# Mutating a helical minibinder against an archaeal YjbQ protein

The starting design was an 86-residue minibinder that laid two helices and a loop against an archaeal YjbQ family protein, or possibly one domain of it. All structures and outcomes here are computed predictions of binding, with nothing measured.

Target: MRVYVKELSVSTKSRRDLVNITSLVEDAVRESGVSDGIALAFVAHATAALFANEDEPNLRRDYMALFERLVPQDGRYEHNKIDDNGDAHLLSALLKQHYIFPVKGGRLVRGTWQELFLAEFDGPRLRRITVVVMGDGGRS

Starting binder: SSMEEAMAFFAEFFQAAAEYVRENGLDLSDDQIMQLMAQALKDYVKANNANGGGGEVDIDKDEFLEYFRRVVEEAMRDDDHHHHHH

Predicted complex (target, then binder):
């Protein structure tokens, strides 16, 4: 079993931001030499998240509008008695901090429109994403 | 298939990690267990590969659990910076 680990560094641009990281994960898969297996992505942050969906400009606006409707940035949050980011923690808790893709033929197995996003809720920041790729190597 | 073997590998190690968490009365979600597993695998690869890059890694469940235990203990120690019992 081959195991490859890569740490990605992603610079986010605003307090709330969406960054398509699919190509970075595909690059990690290619660098791993794994042809068949799985790829796992993780963010070890309580104010960021991962989710997979379509990368389309109108849908990006809809994601952001949904986040604002559910958890307004200027809402009243008890955590804000000790910090200024209670909204970011709540949005992170509604989503996931990891995602798993199958790997086949040295590439992620995903839907045609399926992209992996890093969701930033407390930026701008430099976010670290750990990618673990496991499987059999493409030595043939 | 190698995907089936990789999924079986991951599932076996996740089950072992989850059992360790349960047996020690730790309050960790599946997401937290997966994050700590990823850190344990990162630490193992770093210790067993000079460049920390990809390569063949021969790790069994008992060896993984030793790395997982260390990662959990370090995570609990960081929480203990704000320790409340006396």
């Amino acid at each position: 079993m081959r195991v490859y680990v890569k740490e990605l560094s992603v610079s986010t641009k605003s307090r709330r931001d969406l960054v398509n990281i699919t190509s970075l994960v595909e690059d990690a898969v290619r660098e791993s030499g794994v042809s068949d297996g799985i790829a796992l992505a993780f963010v070890a942050h309580a104010t960021a998240a991962l989710f997979a969906n379509e990368d389309e400009p109108n849908l990006r606006r809809d994601y952001m509008a949904l986040f604002e409707r559910l958890v307004p940035q200027d809402g009243r949050y008890e955590h804000n008695k000790i910090d200024d980011n209670g909204d970011a923690h709540l949005l992170s808790a509604l989503l996931k901090q990891h995602y798993i893709f199958p790997v086949k033929g040295g590439r992620l197995v995903r839907g045609t429109w399926q992209e992996l996003f890093l969701a930033e809720f407390d930026g701008p920041r430099l976010r670290r994403i750990t990618v673990v790729v496991m499987g059999d190597g493409g030595r043939s | 298939s190698s995907m089936e073997e990789a999924m079986a590998f991951f599932a076996e190690f996740f089950q072992a990690a989850a059992e360790y968490v349960r047996e020690n009365g730790l309050d960790l979600s599946d997401d937290q267990i997966m994050q700590l597993m990823a850190q344990a695998l990162k630490d193992y690869v770093k210790a067993n590969n000079a460049n920390g890059g990809g390569g063949e890694v021969d790790i069994d469940k008992d060896e993984f659990l030793e790395y997982f235990r260390r990662v959990v203990e370090e995570a609990m120690r960081d929480d203990d910076h704000h320790h409340h019992h006396h």

The binder's first helix rested on a largely hydrophobic surface formed by target Met1, Ile38, Leu40, Ile100, Pro102 and Met134. Its second helix ran from target Lys96 and His98, across Phe42, to Val3, Val5 and Glu7 on the first strand. A binder loop then hydrogen-bonded to the backbone of target Met1. Each mutant was made from the best design so far, the template, and compared with it.

## 1. V45I

The predicted effect of V45I was neutral, and the template stayed. Binder Val45, in the second helix, had touched target Val3 and Val5. Isoleucine, one carbon larger, kept only Val5, so the added bulk brought no new partner.

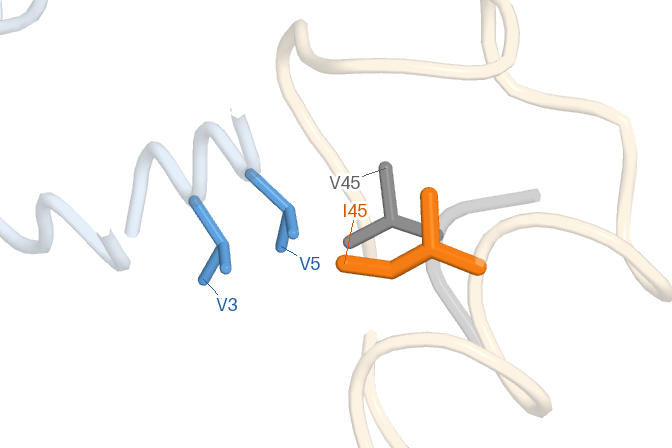
V45I beside target Val3 and Val5, with the old side chain gray, the new one orange and target residues blue. Each close-up shows one of several predicted models, with close polar atoms joined by dashes; only those that persist from model to model count as bonds in the text.

## 2. A6S

A6S made no appreciable difference to predicted binding and was set aside. In the first helix, Ala6 had sat against target Met1 and Gly37. Serine met Met1, Ile38 and Met134 and hydrogen-bonded to the Met134 backbone. That bond may only have repaid the cost of taking a hydroxyl out of water.

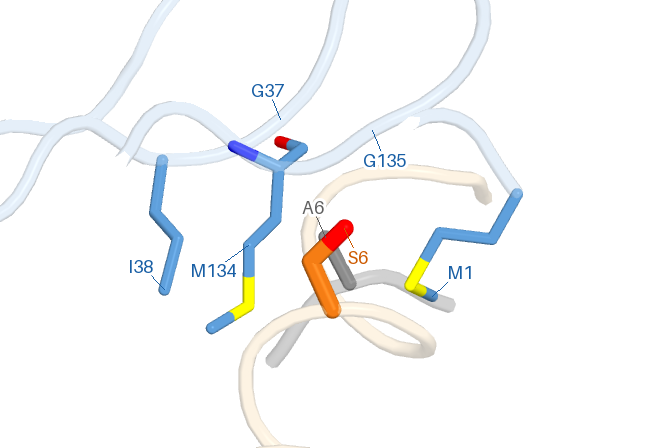
A6S with target Met1, Gly37, Ile38, Met134 and Gly135.

## 3. L41I

L41I also left the prediction about where it was. Leu41, in the second helix, had only grazed target Val5, Val132 and Met134. Isoleucine settled against Val132, but this exchange of similarly sized hydrophobic residues did not displace the template.

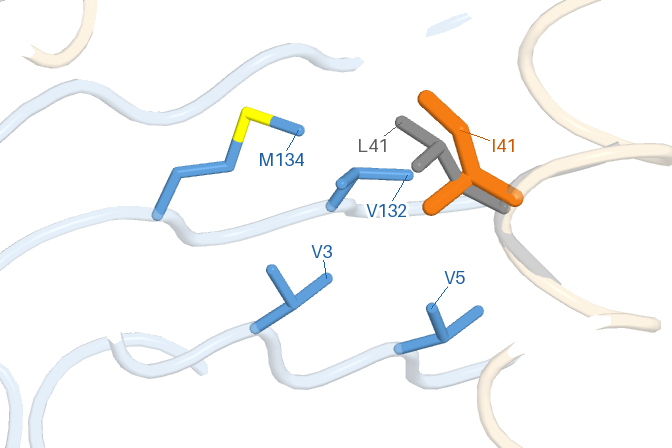
L41I among target Val3, Val5, Val132 and Met134.

## 4. F10W

F10W had a large positive predicted effect and became the template. Phe10, in the first helix, had contacted target Ile38, Leu40 and Ile100, whereas tryptophan lay on Leu40 and Met134. The broader indole ring probably filled this hydrophobic surface better. Elsewhere, binder Gln35 reached target Phe42, binder Gly53 made a backbone hydrogen bond with target Val5, and binder Val45 lost touch with Val5.

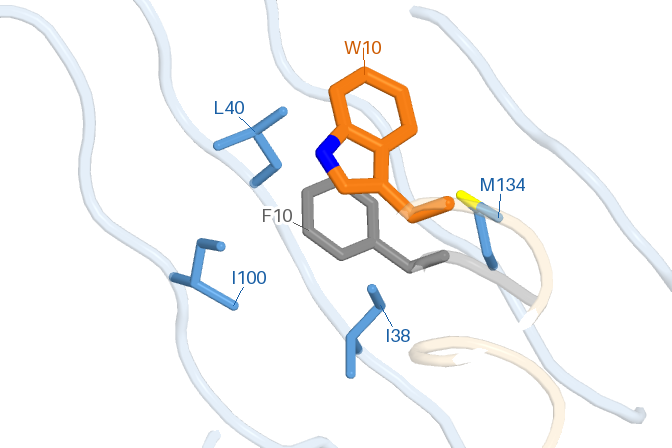
F10W against target Ile38, Leu40, Ile100 and Met134.

## 5. D31K

With D31K the predicted effect was negative, so aspartate stayed. Asp31, in the second helix, had touched target Gln97 and hydrogen-bonded to His98. Lysine still lay against His98 but bonded to the Leu95 backbone instead. Losing the histidine bond may have hurt, as may placing a positive charge near target Lys96, the aspartate's salt-bridge partner in the starting design.

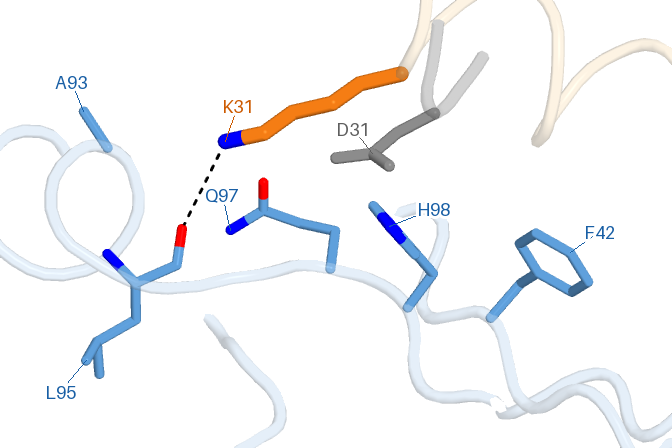
D31K near target Phe42, Leu95, Gln97 and His98.

## 6. E56A

E56A came out positive in the prediction and joined F10W in the template. Glu56, in the loop, had hydrogen-bonded to the backbone of target Met1. The pose shifted, and Ala56 lay against Arg2, Val3 and Tyr4, bonding to Arg2 through its own backbone.

Binder Gly53, Gly55 and Val57 gave up their backbone bonds to target Val5, Val3 and Met1, respectively. Meanwhile binder Ala6 gained target Gly37, Val45 regained Val5, and Gln35 bonded to the Gln97 backbone. The small side chain seems to have let the loop settle differently along the strand, so the benefit may belong to the whole rearrangement.

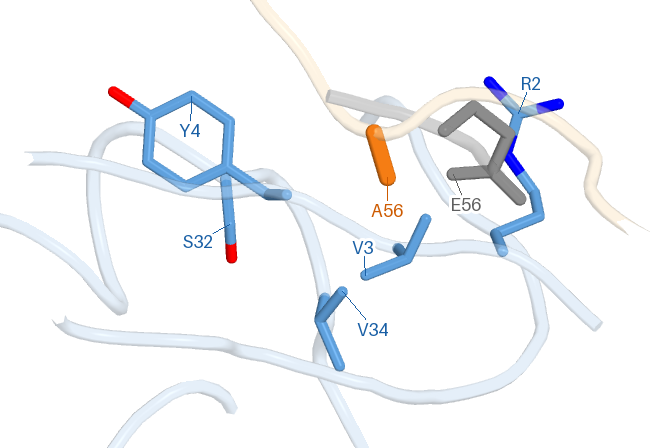
E56A with target Arg2, Val3 and Tyr4, the old binder laid onto the new pose.

## 7. V45I

On this template, V45I had a negative predicted effect and was dropped. Isoleucine added target Tyr4 to valine's contacts with Val3 and Val5. However, binder Ala56 lost Tyr4, and binder Gln35 lost its bonds to the backbones of target Val43 and Gln97. The shifted pose apparently had less room for a carbon that the earlier one had tolerated.

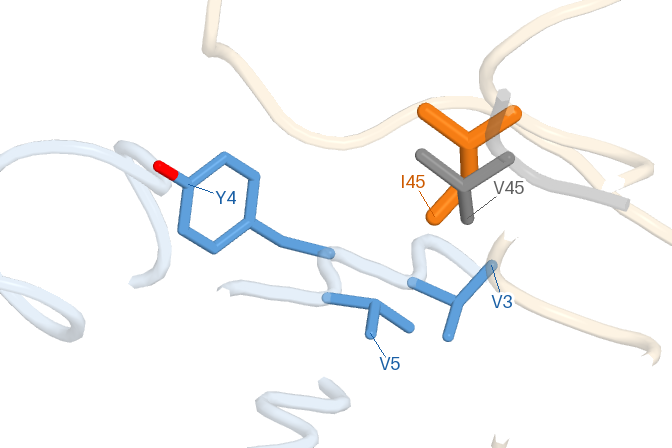
V45I beside target Val3, Tyr4 and Val5.

## 8. H84M

The prediction was indifferent to H84M, which was not kept. Position 84 lay in the binder's histidine tail, where neither side chain made any lasting contact with the target.

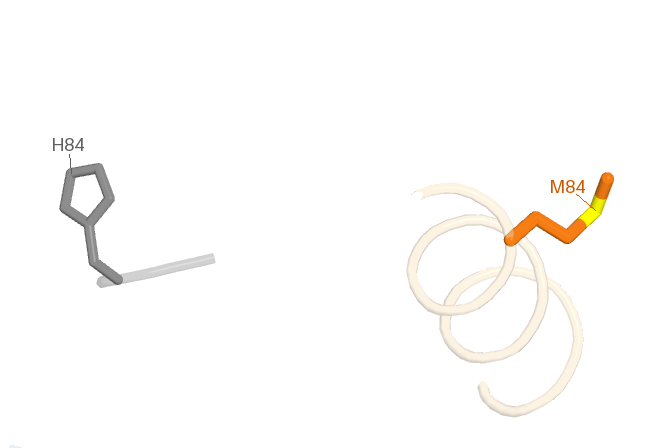
H84M, with the old binder laid onto the new pose and no target residue close enough to draw.

## 9. M3P

For M3P the predicted effect was positive, and it was carried forward with F10W and E56A. Met3, at the start of the first helix, had touched target Gly37 and Pro102. Proline kept Pro102 and traded Gly37 for Lys104. A helix's first turn accommodates proline well because it needs no backbone NH donor there, and the rigid ring may have steadied this end against the target.

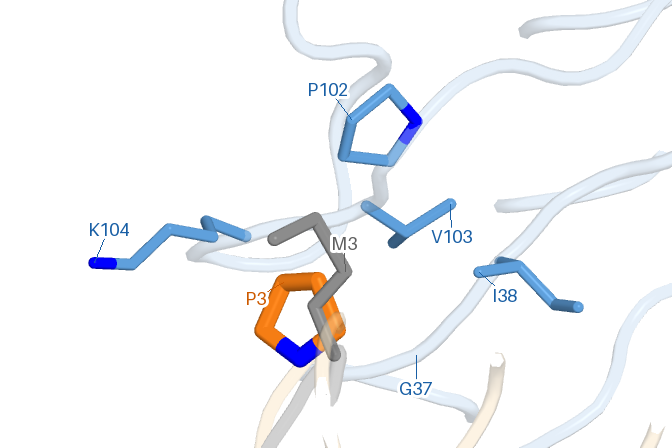
M3P with target Gly37, Pro102 and Lys104.

## 10. A38M

A38M proved neutral in the prediction, leaving the template unchanged. Ala38, in the second helix, had met only target Phe42, while methionine also reached Leu40, Thr130 and Val132. Binder Met34, Leu41 and Ala56 gained contacts too, but Trp10 lost target Phe42 and Gln35 lost its bond to the Val43 backbone. The gains and losses plausibly cancelled.

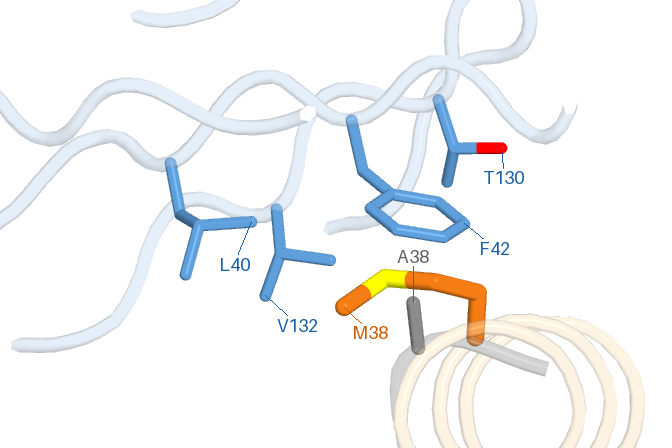
A38M among target Leu40, Phe42, Thr130 and Val132.

## 11. G55S

No real predicted change followed G55S, and glycine was retained. Both residues merely brushed target Val3 and Tyr4 from the loop, so the hydroxyl found no steady partner. A new contact between binder Leu41 and target Val132 brought no evident benefit.

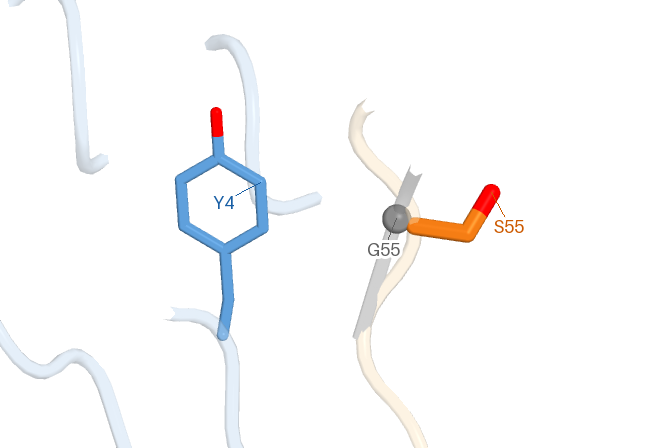
G55S next to target Tyr4.

## 12. W10F

The reversion W10F was negative for predicted binding, so tryptophan stayed. Trp10 by now spanned target Ile38, Leu40, Phe42 and Met134. Phenylalanine held all of these but Phe42, which binder Met34 picked up instead. The larger ring had thus been favored in both poses, supporting the idea that it covered this patch better.

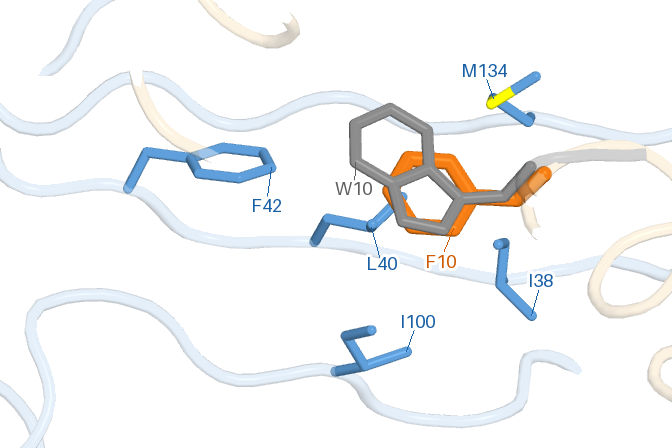
W10F against target Ile38, Leu40, Phe42, Ile100 and Met134.

## 13. K42R

K42R had a neutral predicted effect and was not adopted. Lys42, in the second helix, had rested on target Val5 and formed a salt bridge with Glu7. Arginine preserved both interactions, and its additional packing against Glu7 gave no advantage.

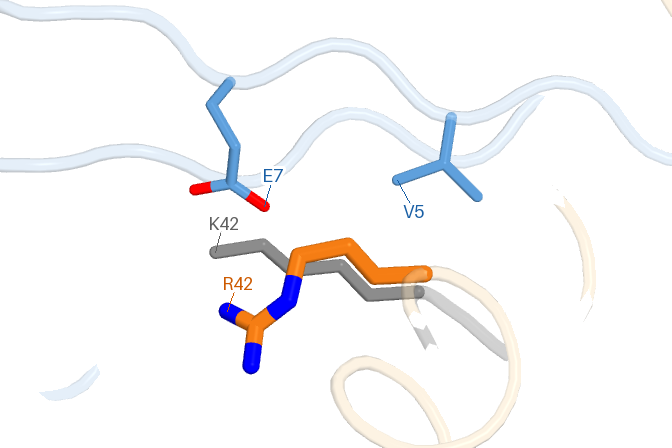
K42R with target Val5 and Glu7.

## 14. M34F

The predicted effect of M34F was negative, and the template stood. Met34, in the second helix, had leaned on target His98. Phenylalanine kept that contact and added Phe42, so the contacts alone do not explain the decline. A rigid ring may have fitted less comfortably than the flexible methionine.

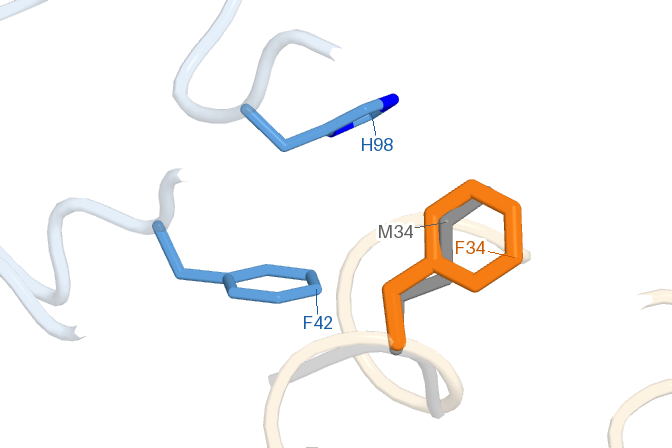
M34F beside target Phe42 and His98.

## 15. A6F

A6F was strongly negative in the prediction and was discarded. Ala6 had nestled against target Gly37 and Ile38. Phenylalanine left Ile38 and spread over Met1, Asp36, Gly37, Gly135 and Asp136, while binder Phe9 lost target Met134 and Phe13 gained Met1. Since serine had been tolerated earlier, the likely problem was size, with the ring disturbing the helix's close approach.

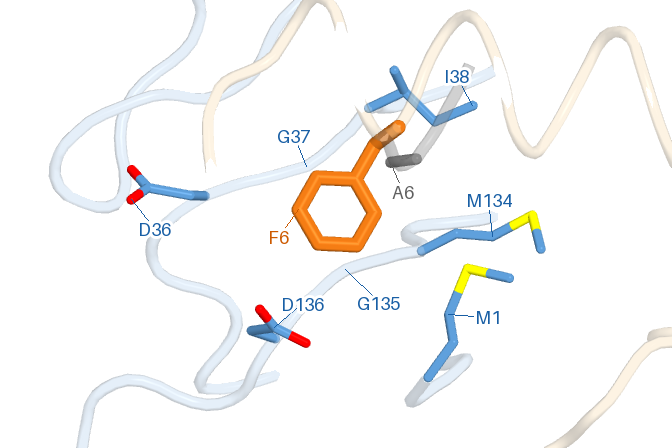
A6F among target Met1, Asp36, Gly37, Ile38, Gly135 and Asp136.

## 16. K42E

The charge reversal K42E left predicted binding essentially unchanged, and lysine remained. Glutamate still lay on target Val5, but the salt bridge with Glu7 gave way to neighboring like charges. Binder Ala56 also gained target Val3. With lysine, arginine and glutamate performing alike, the salt bridge evidently contributed little.

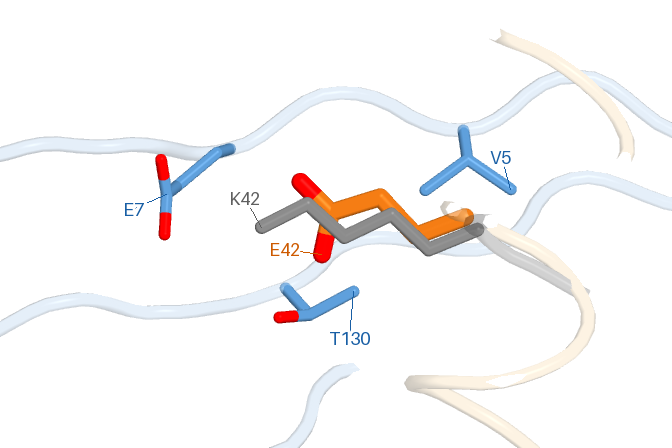
K42E near target Val5, Glu7 and Thr130.

## 17. M7P

M7P gave a negative predicted effect and went no further. Met7 had covered target Ile38 and Ile100, but proline made no stable contact. Binder Pro3, Ala6 and Trp10 lost target Lys104, Ile38 and Phe42, respectively, while Phe9 gained Gly37, Ile38 and Gly135. Beyond removing a hydrophobic side chain, proline this far into the helix probably distorted its backbone.

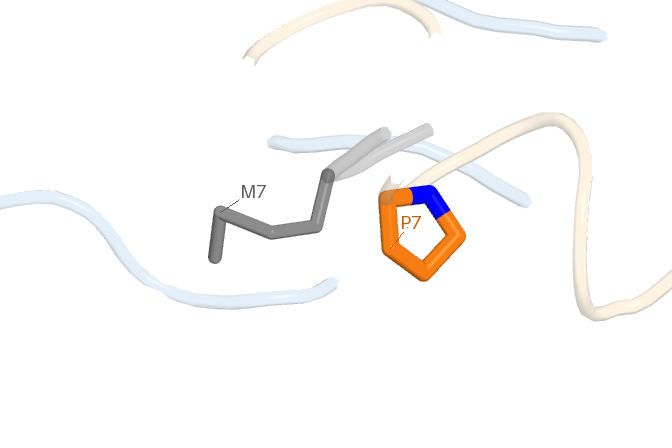
M7P, with the old binder laid onto the new pose and no target residue near enough to draw.

## 18. M34A

For M34A the prediction was again negative, and methionine was kept. Alanine lost the contact with target His98 and scarcely reached Phe42, while binder Trp10 lost target Ile38. As phenylalanine had also fared worse, this site appeared to need both reach and flexibility.

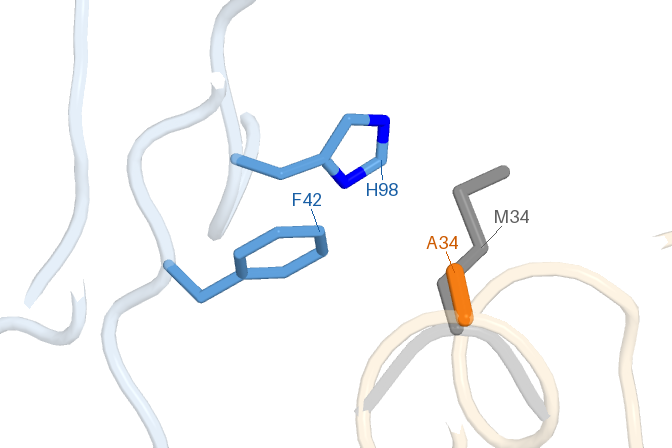
M34A beside target Phe42 and His98.

## 19. L41R

L41R had a large negative predicted effect and was rejected. Leu41 had only skimmed target Val5 and Val132, yet with arginine the binder could not be placed with confidence, so no new contacts could be read. Given that isoleucine had been tolerated, a long, charged side chain probably clashed with these hydrophobic surroundings or disrupted the binder's own packing.

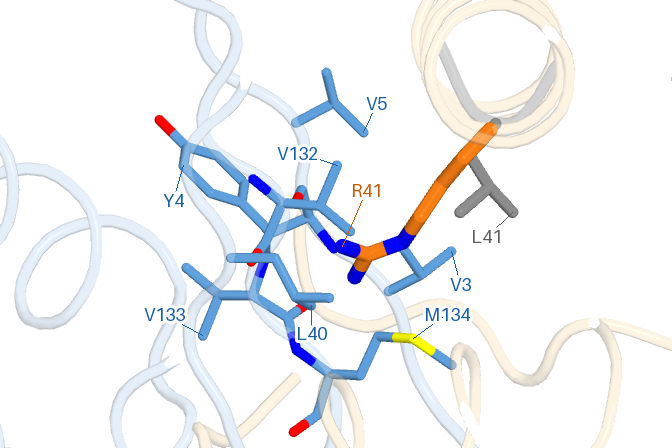
L41R, laid onto the earlier design's pose, with target Val3, Val5, Leu40, Val132 and Met134.

## The final design and what the target favors

The best design carried M3P+F10W+E56A. Its predicted binding was far better than the starting design's, and its interface was modelled with confidence.

Final binder: SSPEEAMAFWAEFFQAAAEYVRENGLDLSDDQIMQLMAQALKDYVKANNANGGGGAVDIDKDEFLEYFRRVVEEAMRDDDHHHHHH

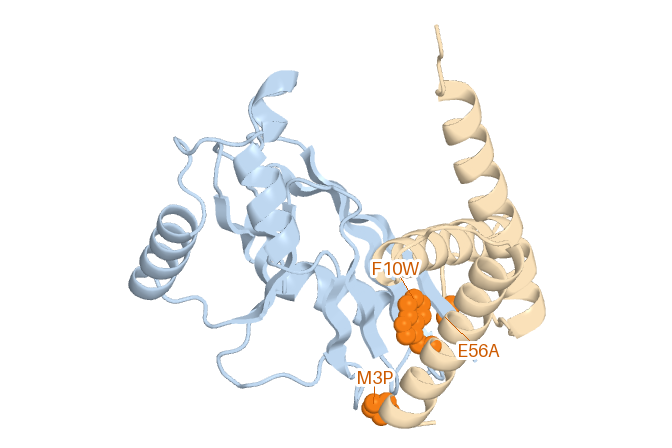
The final complex, with the target pale blue, the binder pale orange and the side chains changed from the start as orange spheres.

The predictions favored hydrophobic coverage of target Ile38, Leu40, Phe42 and Met134, above all by tryptophan at binder position 10. Around it, they favored Met7 against target Ile38 and Ile100, a small residue at position 6 against Gly37, and proline at position 3 beside Pro102 and Lys104. On the second helix, the preferred choices were Asp31 and a flexible Met34 near target His98, leucine or isoleucine at 41, and valine at 45. In the loop, alanine at 56 went with a pose in which binder Val57 and Ile59 made backbone bonds to target Val3 and Met1, and binder Asp58 formed a salt bridge with target Arg2.

The predictions argued most strongly against a bulky ring at binder position 6 and arginine at 41. They also disfavored proline at 7, lysine at 31, alanine or phenylalanine at 34, and, in the final pose, isoleucine at 45. Charge at 42 mattered little, and extra contacts, as with methionine at 38, did not by themselves improve predicted binding.